# Side-chain replacements in a minibinder against a HicB family antitoxin

The target is a HicB family antitoxin from a toxin-antitoxin system, and the sequence used may represent one domain of the protein. The binding site comprises an exposed β-strand and its neighbouring helices and loops.

Target sequence: MAEKQYNTKVSLTTTATDNRNRQYKFNIEFYIFAEGDRQIAYCPSLDLSTSGASFNDAVSAFYECFQLYIETCVDNGTLFDDLVAHGWKITQRTLRAPAFSTLLKKPELKHLVNSGIGFEKIVAPAQIAMA

Starting minibinder, 94 residues: MSEDRDELEPNEIRISFKLKPSERYGGRPTIGVRLRQNKDGKKRIVDIDEVLDEEIIKVLEEKAEEYGKIDKEIGEELKETIEDVKAMIEVYLQ

Folding the sequences together gives this model.
């Protein structure tokens, strides 16, 4: 079976932990920029990064990394603790990343903005189903 | 043909920022901001290129009001973009 390609959209399904599925909707935001001969994909709200030989390779690598991150945290039962540690706010049906101005305190993002190089911010919808 | 990474999935919004050095504005950079939306088969583009100061904020505010009347989601994303750009101005000028 052909695997669905992860360009700019992430669809996640997680194992329920009680008698009712809880679904959390959110956007995952990440940044693509050049560093040397590589394209970097960086998600400051989760401290996730990866790279590729091209823009498209970096985007694809990030979606794979993000899916693995979420799946690992769900399997370990640590997702919400990890999100809170990264400054996310969890409401009944949503996950909210820290504001951009808060994330700019991270050296990597601040450096990106101060460097004057171009970058692309990608906003992709995500949904996690948890019990 | 390779997959076109510039095509948006349904109901996706994608925002690009490009900072470019400029000698025209006393050394202040310009910023390109491009928002693309695919919603129910309708594709919209908001494309702005201004000096990275109050000028880009004024243009973004006008676009947020204009496009917010057409589509609430674009208006809300443009308002969030305004806050992002304000933060970039503050960091860059330090």
């Amino acid at each position: 079976m052909a695997e669905k390609q992860y360009n700019t959209k992430v669809s996640l399904t997680t194992t329920a932990t009680d008698n009712r599925n809880r679904q959390y909707k959110f956007n995952i935001e990440f940044y693509i920029f050049a560093e040397g001969d590589r394209q970097i994909a960086y998600c400051p709200s989760l401290d996730l990064s990866t790279s590729g030989a091209s823009f498209n390779d970096a985007v694809s690598a990030f979606y794979e990394c993000f899916q693995l991150y979420i799946e690992t945290c769900v399997d370990n039962g640590t997702l919400f603790d990890d999100l809170v540690a990264h400054g996310w706010k969890i409401t009944q049906r949503t996950l909210r990343a820290p504001a951009f101005s808060t994330l700019l305190k991270k050296p990597e993002l601040k450096h990106l903005v101060n460097s004057g190089i171009g970058f692309e911010k990608i906003v992709a919808p995500a949904q996690i189903a948890m019990a | 043909m390779s997959e076109d990474r510039d095509e948006l999935e349904p109901n996706e919004i994608r925002i690009s920022f490009k900072l470019k050095p400029s000698e025209r504005y006393g050394g202040r950079p310009t910023i390109g901001v491009r928002l693309r939306q695919n919603k129910d088969g309708k594709k919209r583009i908001v494309d702005i290129d201004e000096v990275l100061d109050e000028e880009i904020i004024k243009v973004l505010e006008e676009k947020a009001e204009e496009y917010g009347k057409i589509d609430k989601e674009i208006g809300e994303e443009l308002k969030e973009t305004i806050e992002d750009v304000k933060a970039m101005i503050e960091v860059y000028l330090q």

Initially, the binder's first strand pairs with the backbone of target Phe119 and Lys121, while its second helix lies against target Phe100, Leu104 and Val113. All structures and binding outcomes here are computed predictions, with no measurements behind them.

Each round modifies the baseline, meaning the best design so far. Residues belong to the binder unless identified as the target's.

## Round 1

Replacements p.Ile15Val and p.Leu19Ile alter the first strand. Ile15 hydrogen-bonds backbone to backbone with target Lys121, and Leu19 grazes target Val113 and the segment from Gly116 to Phe119. When both are introduced, the predicted complex is about as tight as before, and the baseline stays.

Val15 keeps the backbone bond, which needs no particular side chain. The binder shifts, bringing Ile19 against target Val113 and Tyr92 against target Asn114, without evident benefit.

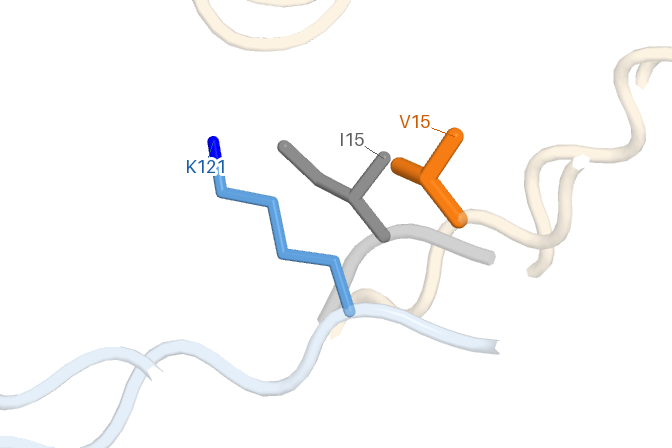
Replacement p.Ile15Val beside target Lys121, with the old side chain gray, the new one orange and the target blue. Dashes in these pictures mark polar contacts in a single prediction; the text counts only contacts that most of the models share.

## Round 2

This round combines p.Arg5Leu and p.Glu12Phe. Loop residue Arg5 hydrogen-bonds to target Asn56, and Glu12, in the first strand, brushes target Val123. With these in place, the target is predicted to be engaged about as well as by the baseline, which is retained.

In a shifted pose, Leu5 rests on target Phe55 and Arg14 gains a salt bridge to target Glu120, possibly offsetting the lost hydrogen bond. Phe12 finds little to pack against.

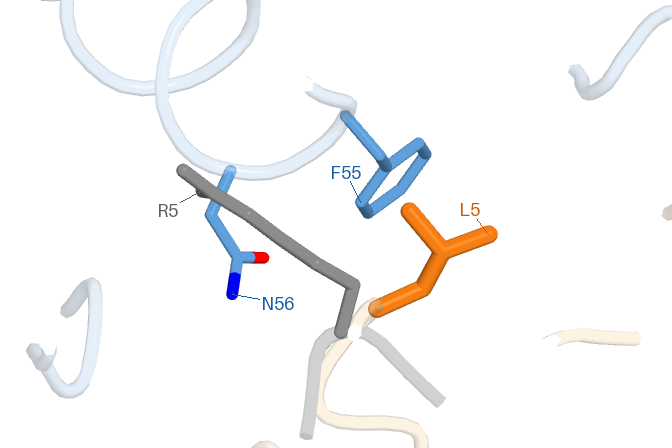
Replacement p.Arg5Leu near target Phe55 and Asn56, with the old binder laid onto the new pose.

## Round 3

Replacements p.Glu12Lys and p.Val91Thr affect Glu12, near target Val123, and Val91, which packs from the second helix against target Leu104 and Val113. This variant is predicted to bind worse and is set aside.

The binder moves, Thr91 meets target Lys110, and Lys12 makes only glancing contacts. Charge reversal may be the greater liability, although a hydroxyl beside a hydrophobic patch could also contribute.

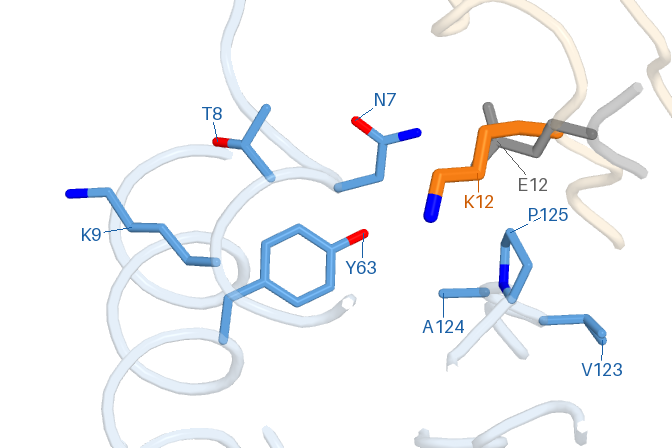
Replacement p.Glu12Lys with surrounding target residues, including Tyr63, Val123, Ala124 and Pro125.

## Round 4

Replacements p.Val91Ala and p.Tyr92Thr shrink Val91, which covers target Leu104 and Val113, and loop residue Tyr92, which skims target Val113 and Asn114. With both introduced, predicted affinity holds steady, and the baseline is unchanged.

Ala91 only brushes target Leu104 and Asn114, and Thr92 only the latter. This end of the helix appears to contribute little in the starting design.

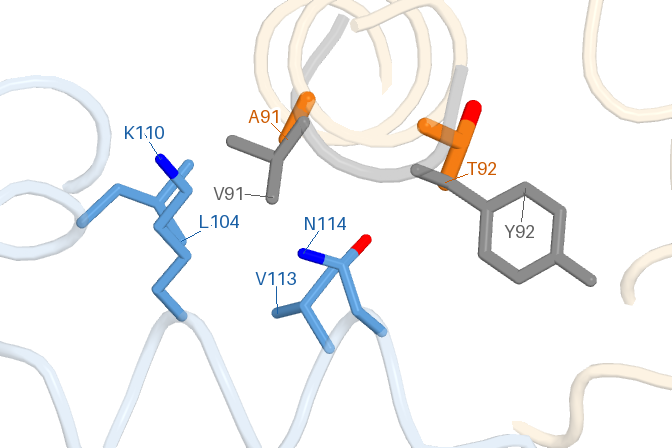
Replacements p.Val91Ala and p.Tyr92Thr near target Leu104, Lys110, Val113 and Asn114.

## Round 5

Here the replacements are p.Phe17Lys and p.Arg36Gln. Phe17 pairs with the backbone of target Phe119 and packs against that residue and target Lys121. Arg36, in the second strand, forms a salt bridge with target Glu120. Computed affinity decreases sharply relative to the baseline, and the variant is dropped.

No reliable bound arrangement emerges. Exchanging an aromatic ring for a positive charge near target Lys121 is plausibly costly, as is removing the salt bridge, but the effects cannot be separated.

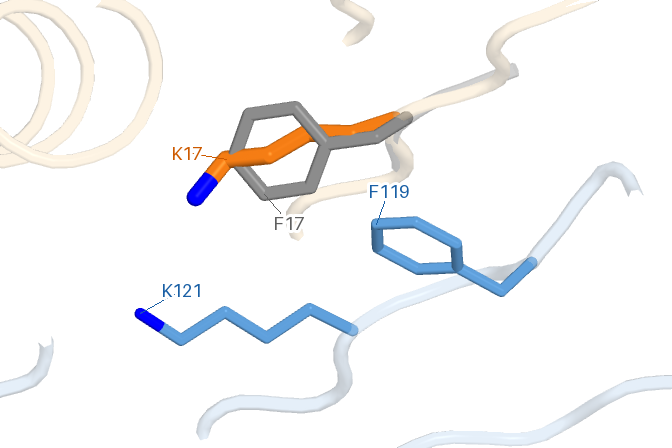
Replacement p.Phe17Lys with target Phe119 and Lys121.

## Round 6

Replacements p.Glu80Asn and p.Ala87Thr lie in the second helix. Glu80 sits near the like-charged target Glu29, and Ala87 contacts target Phe100 and Ser101. Relative to the baseline, the variant is expected to bind about the same and is not adopted.

Asn80 has no lasting contact, and Glu12 gains a hydrogen bond to target Tyr63. Thr87 additionally reaches target Leu104 as Val91 loses it, suggesting that packing is merely redistributed.

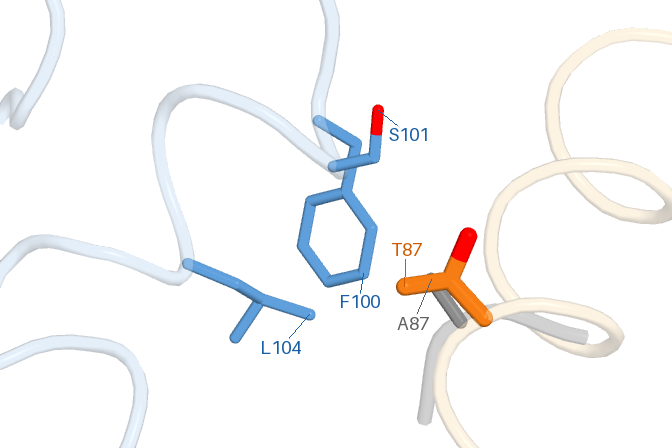
Replacement p.Ala87Thr with target Phe100, Ser101 and Leu104.

## Round 7

Replacements p.Arg5Leu and p.Val91Thr revisit Arg5, bonded to target Asn56, and Val91, against target Leu104 and Val113. When they are introduced together, the modelled complex is about equally tight, so the baseline stands.

Leu5 has no stable partner, Thr91 meets target Lys110, and Glu12 hydrogen-bonds to target Tyr63. The tolerance of Thr91 here points toward Lys12 as the likelier problem in round 3.

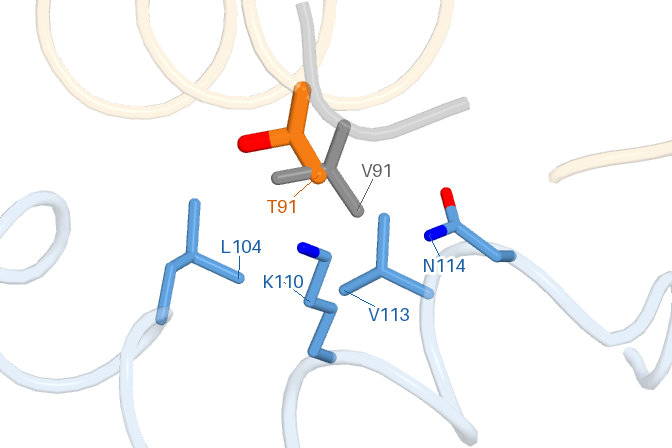
Replacement p.Val91Thr near target Leu104, Lys110, Val113 and Asn114.

## Round 8

This round pairs p.Glu9Pro with p.Leu19Ile. Glu9, in the loop before the first strand, grazes target Lys9, while Leu19 lies loosely by target Val113 and Gly116 to Phe119. With both in place, the target is predicted to be engaged far better, and this design becomes the baseline.

The new residues make only light contact, Pro9 with target Tyr6 and Thr8, and Ile19 with target Val113 and Gly116. However, Asn11 now packs against target Pro125, and Glu12 hydrogen-bonds to target Tyr63 and rests on target Ala124. Proline restricts backbone rotation and may organise the start of the strand. Ile19 brings no evident gain in round 1, but neither replacement is tested alone.

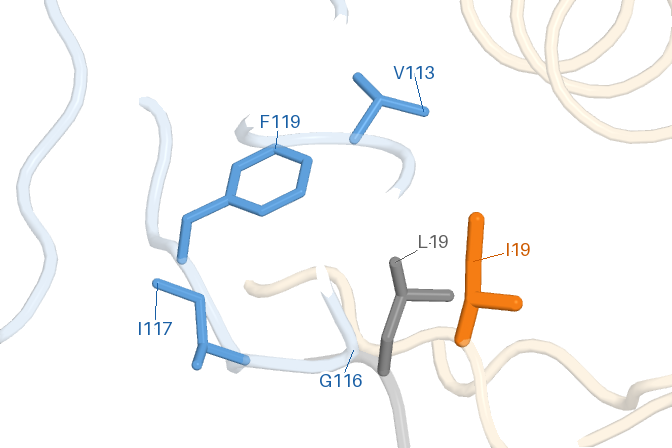
Replacement p.Leu19Ile near target Val113, Gly116, Ile117 and Phe119.

## Round 9

Replacements p.Pro9Glu and p.Glu12Phe remove the proline near target Tyr6 and Thr8 and the glutamate contacting target Tyr63, Ile122 and Ala124. This variant is predicted to bind far worse and is discarded.

Glu9 has no stable contact, and Phe12 meets target Gln5 in a displaced pose. Asn11 leaves target Pro125, and Ile13 loses its backbone bond to target Val123. A looser loop and the missing hydrogen bond to target Tyr63 could each help the strand fray.

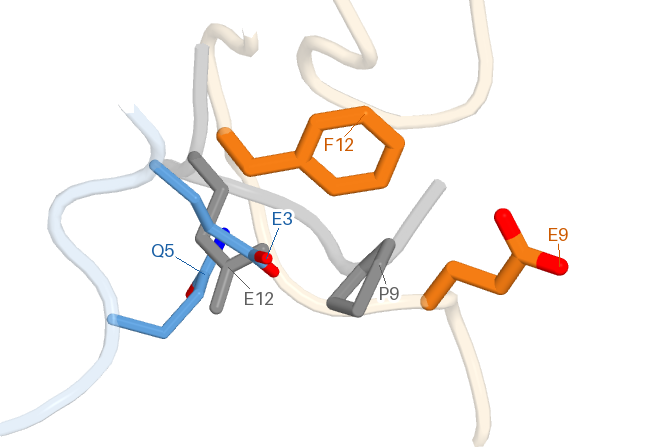
Replacements p.Glu12Phe and p.Pro9Glu near target Glu3 and Gln5, with the old binder laid onto the new pose.

## Round 10

The replacements are p.Ile13Val and p.Glu80Met. Ile13 pairs with target Val123, and Glu80, still near target Glu29, now forms a salt bridge with target Lys121. With both introduced, predicted affinity stays about level, and neither is kept.

Val13 preserves the backbone bond. Met80 has no persistent contact, and target Lys121 also loses its packing with Phe17 and salt bridge with Glu77. Relief of repulsion from target Glu29 may balance these losses.

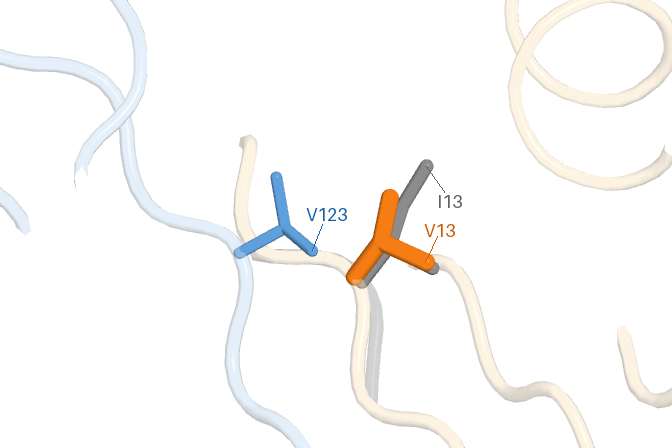
Replacement p.Ile13Val beside target Val123.

## Round 11

Replacements p.Ile15Met and p.Tyr92Asp change Ile15, which both pairs and packs with target Lys121, and Tyr92, now resting on target Asn114. Computed affinity decreases greatly, and the baseline remains.

Met15 keeps only the backbone bond, and Asp92 disengages. Asn11 also loses target Pro125, and Glu80 its salt bridge. Methionine lacks the β-branching that favours strands, and aspartate lacks tyrosine's broad packing surface, so either may be responsible.

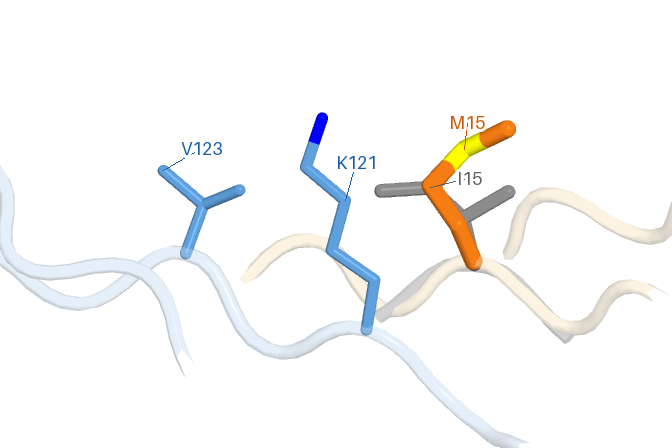
Replacement p.Ile15Met with target Lys121 and Val123.

## Round 12

Replacements p.Glu12Met and p.Arg14Tyr remove two charges from the first strand. Glu12 hydrogen-bonds to target Tyr63, and Arg14 lies across target Glu120 and Ile122. Relative to the baseline, the variant is expected to bind far worse and is not retained.

Met12 packs against target Tyr63 and Ala124, and Tyr14 against target Phe55, Glu120 and Ile122. This packing apparently cannot substitute for the polar interactions. The Asn11 contact and Glu80 salt bridge also disappear.

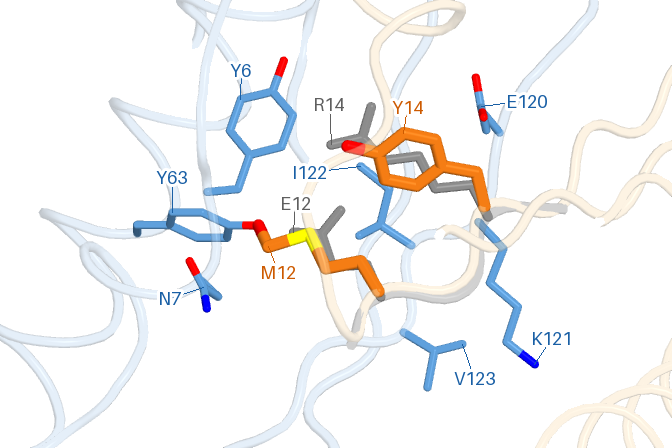
Replacements p.Glu12Met and p.Arg14Tyr with target residues including Tyr63, Glu120 and Ile122.

## Round 13

Replacements p.Asn11Tyr and p.Glu80Leu affect Asn11, against target Pro125, and Glu80, bridged to target Lys121. When they are introduced, the predicted complex is much weaker, leaving the baseline in place.

Neither new side chain holds a contact. The binder shifts, separating Glu12 from target Tyr63 and Ala124 and breaking the Ile13 backbone bond. Since round 10 tolerates a nonpolar residue at position 80, the bulky Tyr11 is the likelier cause.

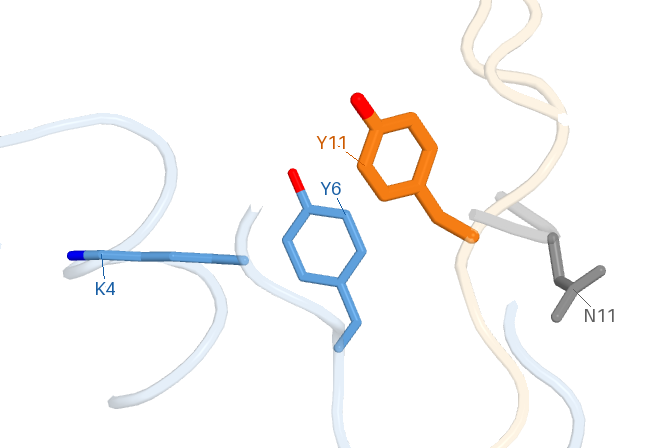
Replacement p.Asn11Tyr near target Lys4 and Tyr6, with the old binder laid onto the new pose.

## Round 14

This round combines p.Pro9Gln and p.Ile15Val. Pro9 skims target Tyr6 and Thr8, and Ile15 pairs and packs with target Lys121. With these in place, the target is predicted to be engaged far worse than by the baseline, which stays.

Gln9 hydrogen-bonds to the backbone of target Tyr6, and Val15 keeps both interactions. Yet Asn11, Glu12 and Phe17 lose packing with target Pro125, Ala124 and Lys121, respectively. Loop rigidity may therefore matter more than direct contact at position 9.

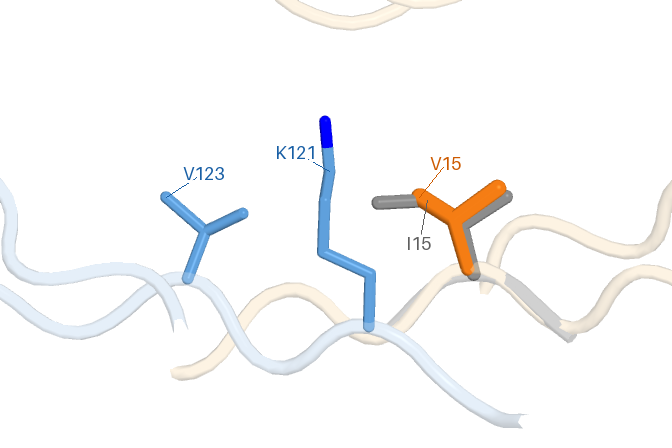
Replacement p.Ile15Val with target Lys121 and Val123.

## Round 15

Replacements p.Arg36Leu and p.Met88Val change Arg36, bridged to target Glu120, and Met88, which reaches from the second helix to target Phe100, Val113 and Phe119. This variant is predicted to bind much worse and is dropped.

Leu36 has no stable contact, and the shorter Val88 reaches only target Phe100. The pose shifts, and Asn11 and Glu12 lose contacts. Both the missing charge pair and the underfilled hydrophobic patch are plausible causes.

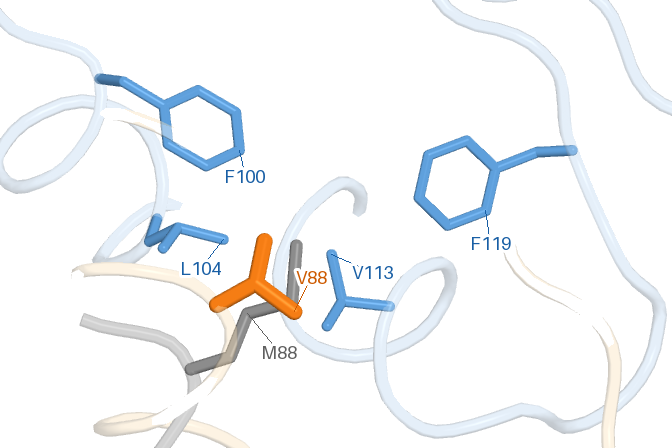
Replacement p.Met88Val with target Phe100, Leu104, Val113 and Phe119.

## Round 16

The replacements are p.Leu8Ile and p.Lys18Val. Loop residue Leu8 has no lasting target contact, and Lys18, in the first strand, lies against target Gly118. With both introduced, predicted affinity rises, and the variant becomes the baseline.

Ile8 remains unengaged and Val18 still meets target Gly118, so the contacts do not explain the gain. Valine's preference for β-strands is one possible contribution.

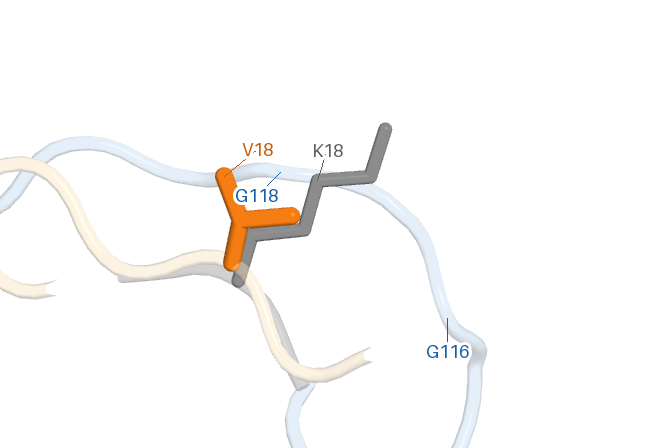
Replacement p.Lys18Val near target Gly116 and Gly118.

## Round 17

Replacements p.Pro10Glu and p.Ile15Val alter a loop proline with no stable target contact and the isoleucine against target Lys121. Computed affinity roughly matches the baseline, which is kept.

Glu10 stays unengaged. Val15 retains the backbone bond but loses its packing, perhaps offset by new contacts between Leu93 and target Asn114.

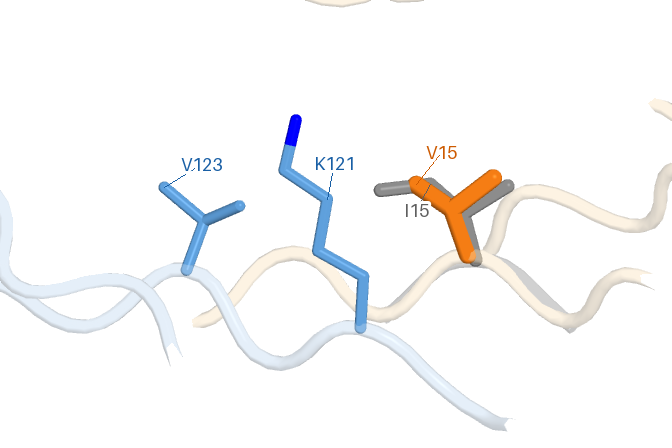
Replacement p.Ile15Val beside target Lys121 and Val123.

## Round 18

Replacements p.Arg5Lys and p.Ile13Val change Arg5, which no longer holds a target contact, and Ile13, paired with target Val123. Relative to the baseline, the variant is expected to bind about the same and is not adopted.

Lys5 is likewise unengaged, and Val13 maintains the pairing. Glu12 gains a hydrogen bond to target Asn7 while Glu77 loses its salt bridge to target Lys121, changes that may cancel.

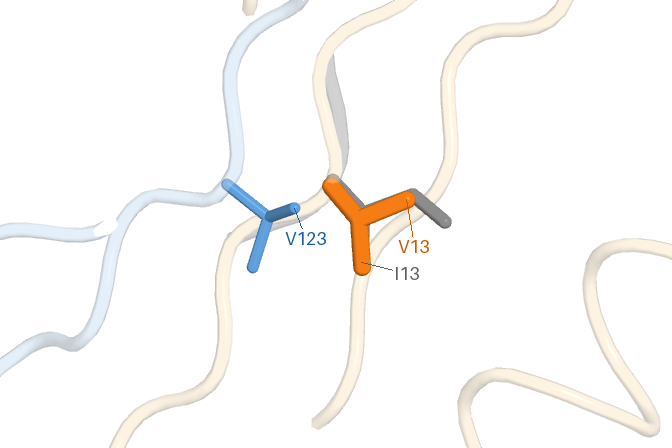
Replacement p.Ile13Val with target Val123.

## What the target wants from a binder

The best design comes from round 16 and carries p.Leu8Ile, p.Glu9Pro, p.Lys18Val and p.Leu19Ile. It is predicted to bind far better than the start, with a confidently modelled interface.

Final sequence: MSEDRDEIPPNEIRISFVIKPSERYGGRPTIGVRLRQNKDGKKRIVDIDEVLDEEIIKVLEEKAEEYGKIDKEIGEELKETIEDVKAMIEVYLQ

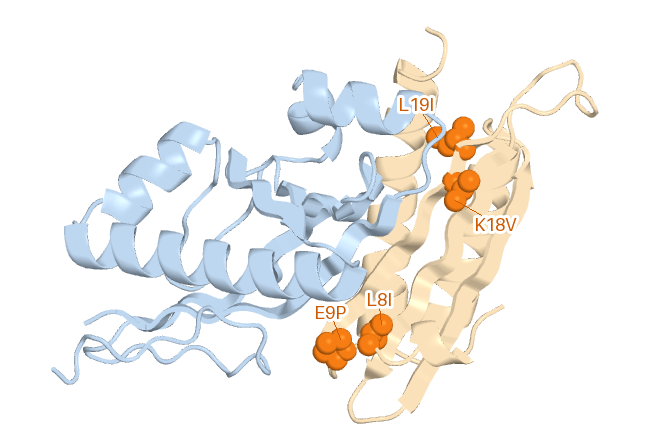
The final complex, with the target pale blue, the binder pale orange and side chains that differ from the start as orange spheres.

The predictions favour a strand whose positions 13, 15 and 17 pair with target Val123, Lys121 and Phe119. Isoleucine or valine suits positions 13 and 15, with an aromatic ring at 17, followed by β-branched Val18 and Ile19. At the strand's entrance, they favour proline at 9, a compact asparagine at 11 against target Pro125, and glutamate at 12 to hydrogen-bond with target Tyr63.

Around the strand, the favoured design places a long hydrophobic side chain at 88 among target Phe100, Val113 and Phe119. Arg14, Ser16 and Arg36 meet target Glu120, while acidic helix residues face target Lys121. Positions 5, 10, 80, 87 and 91 tolerate some variation.

Because replacements come in pairs, individual preferences remain inferences. With that caution, the predictions argue against a flexible residue at 9, bulk at 11, lysine at 12 or 17, loss of charge at 12, 14 or 36, a short side chain at 88, and Met15 combined with Asp92.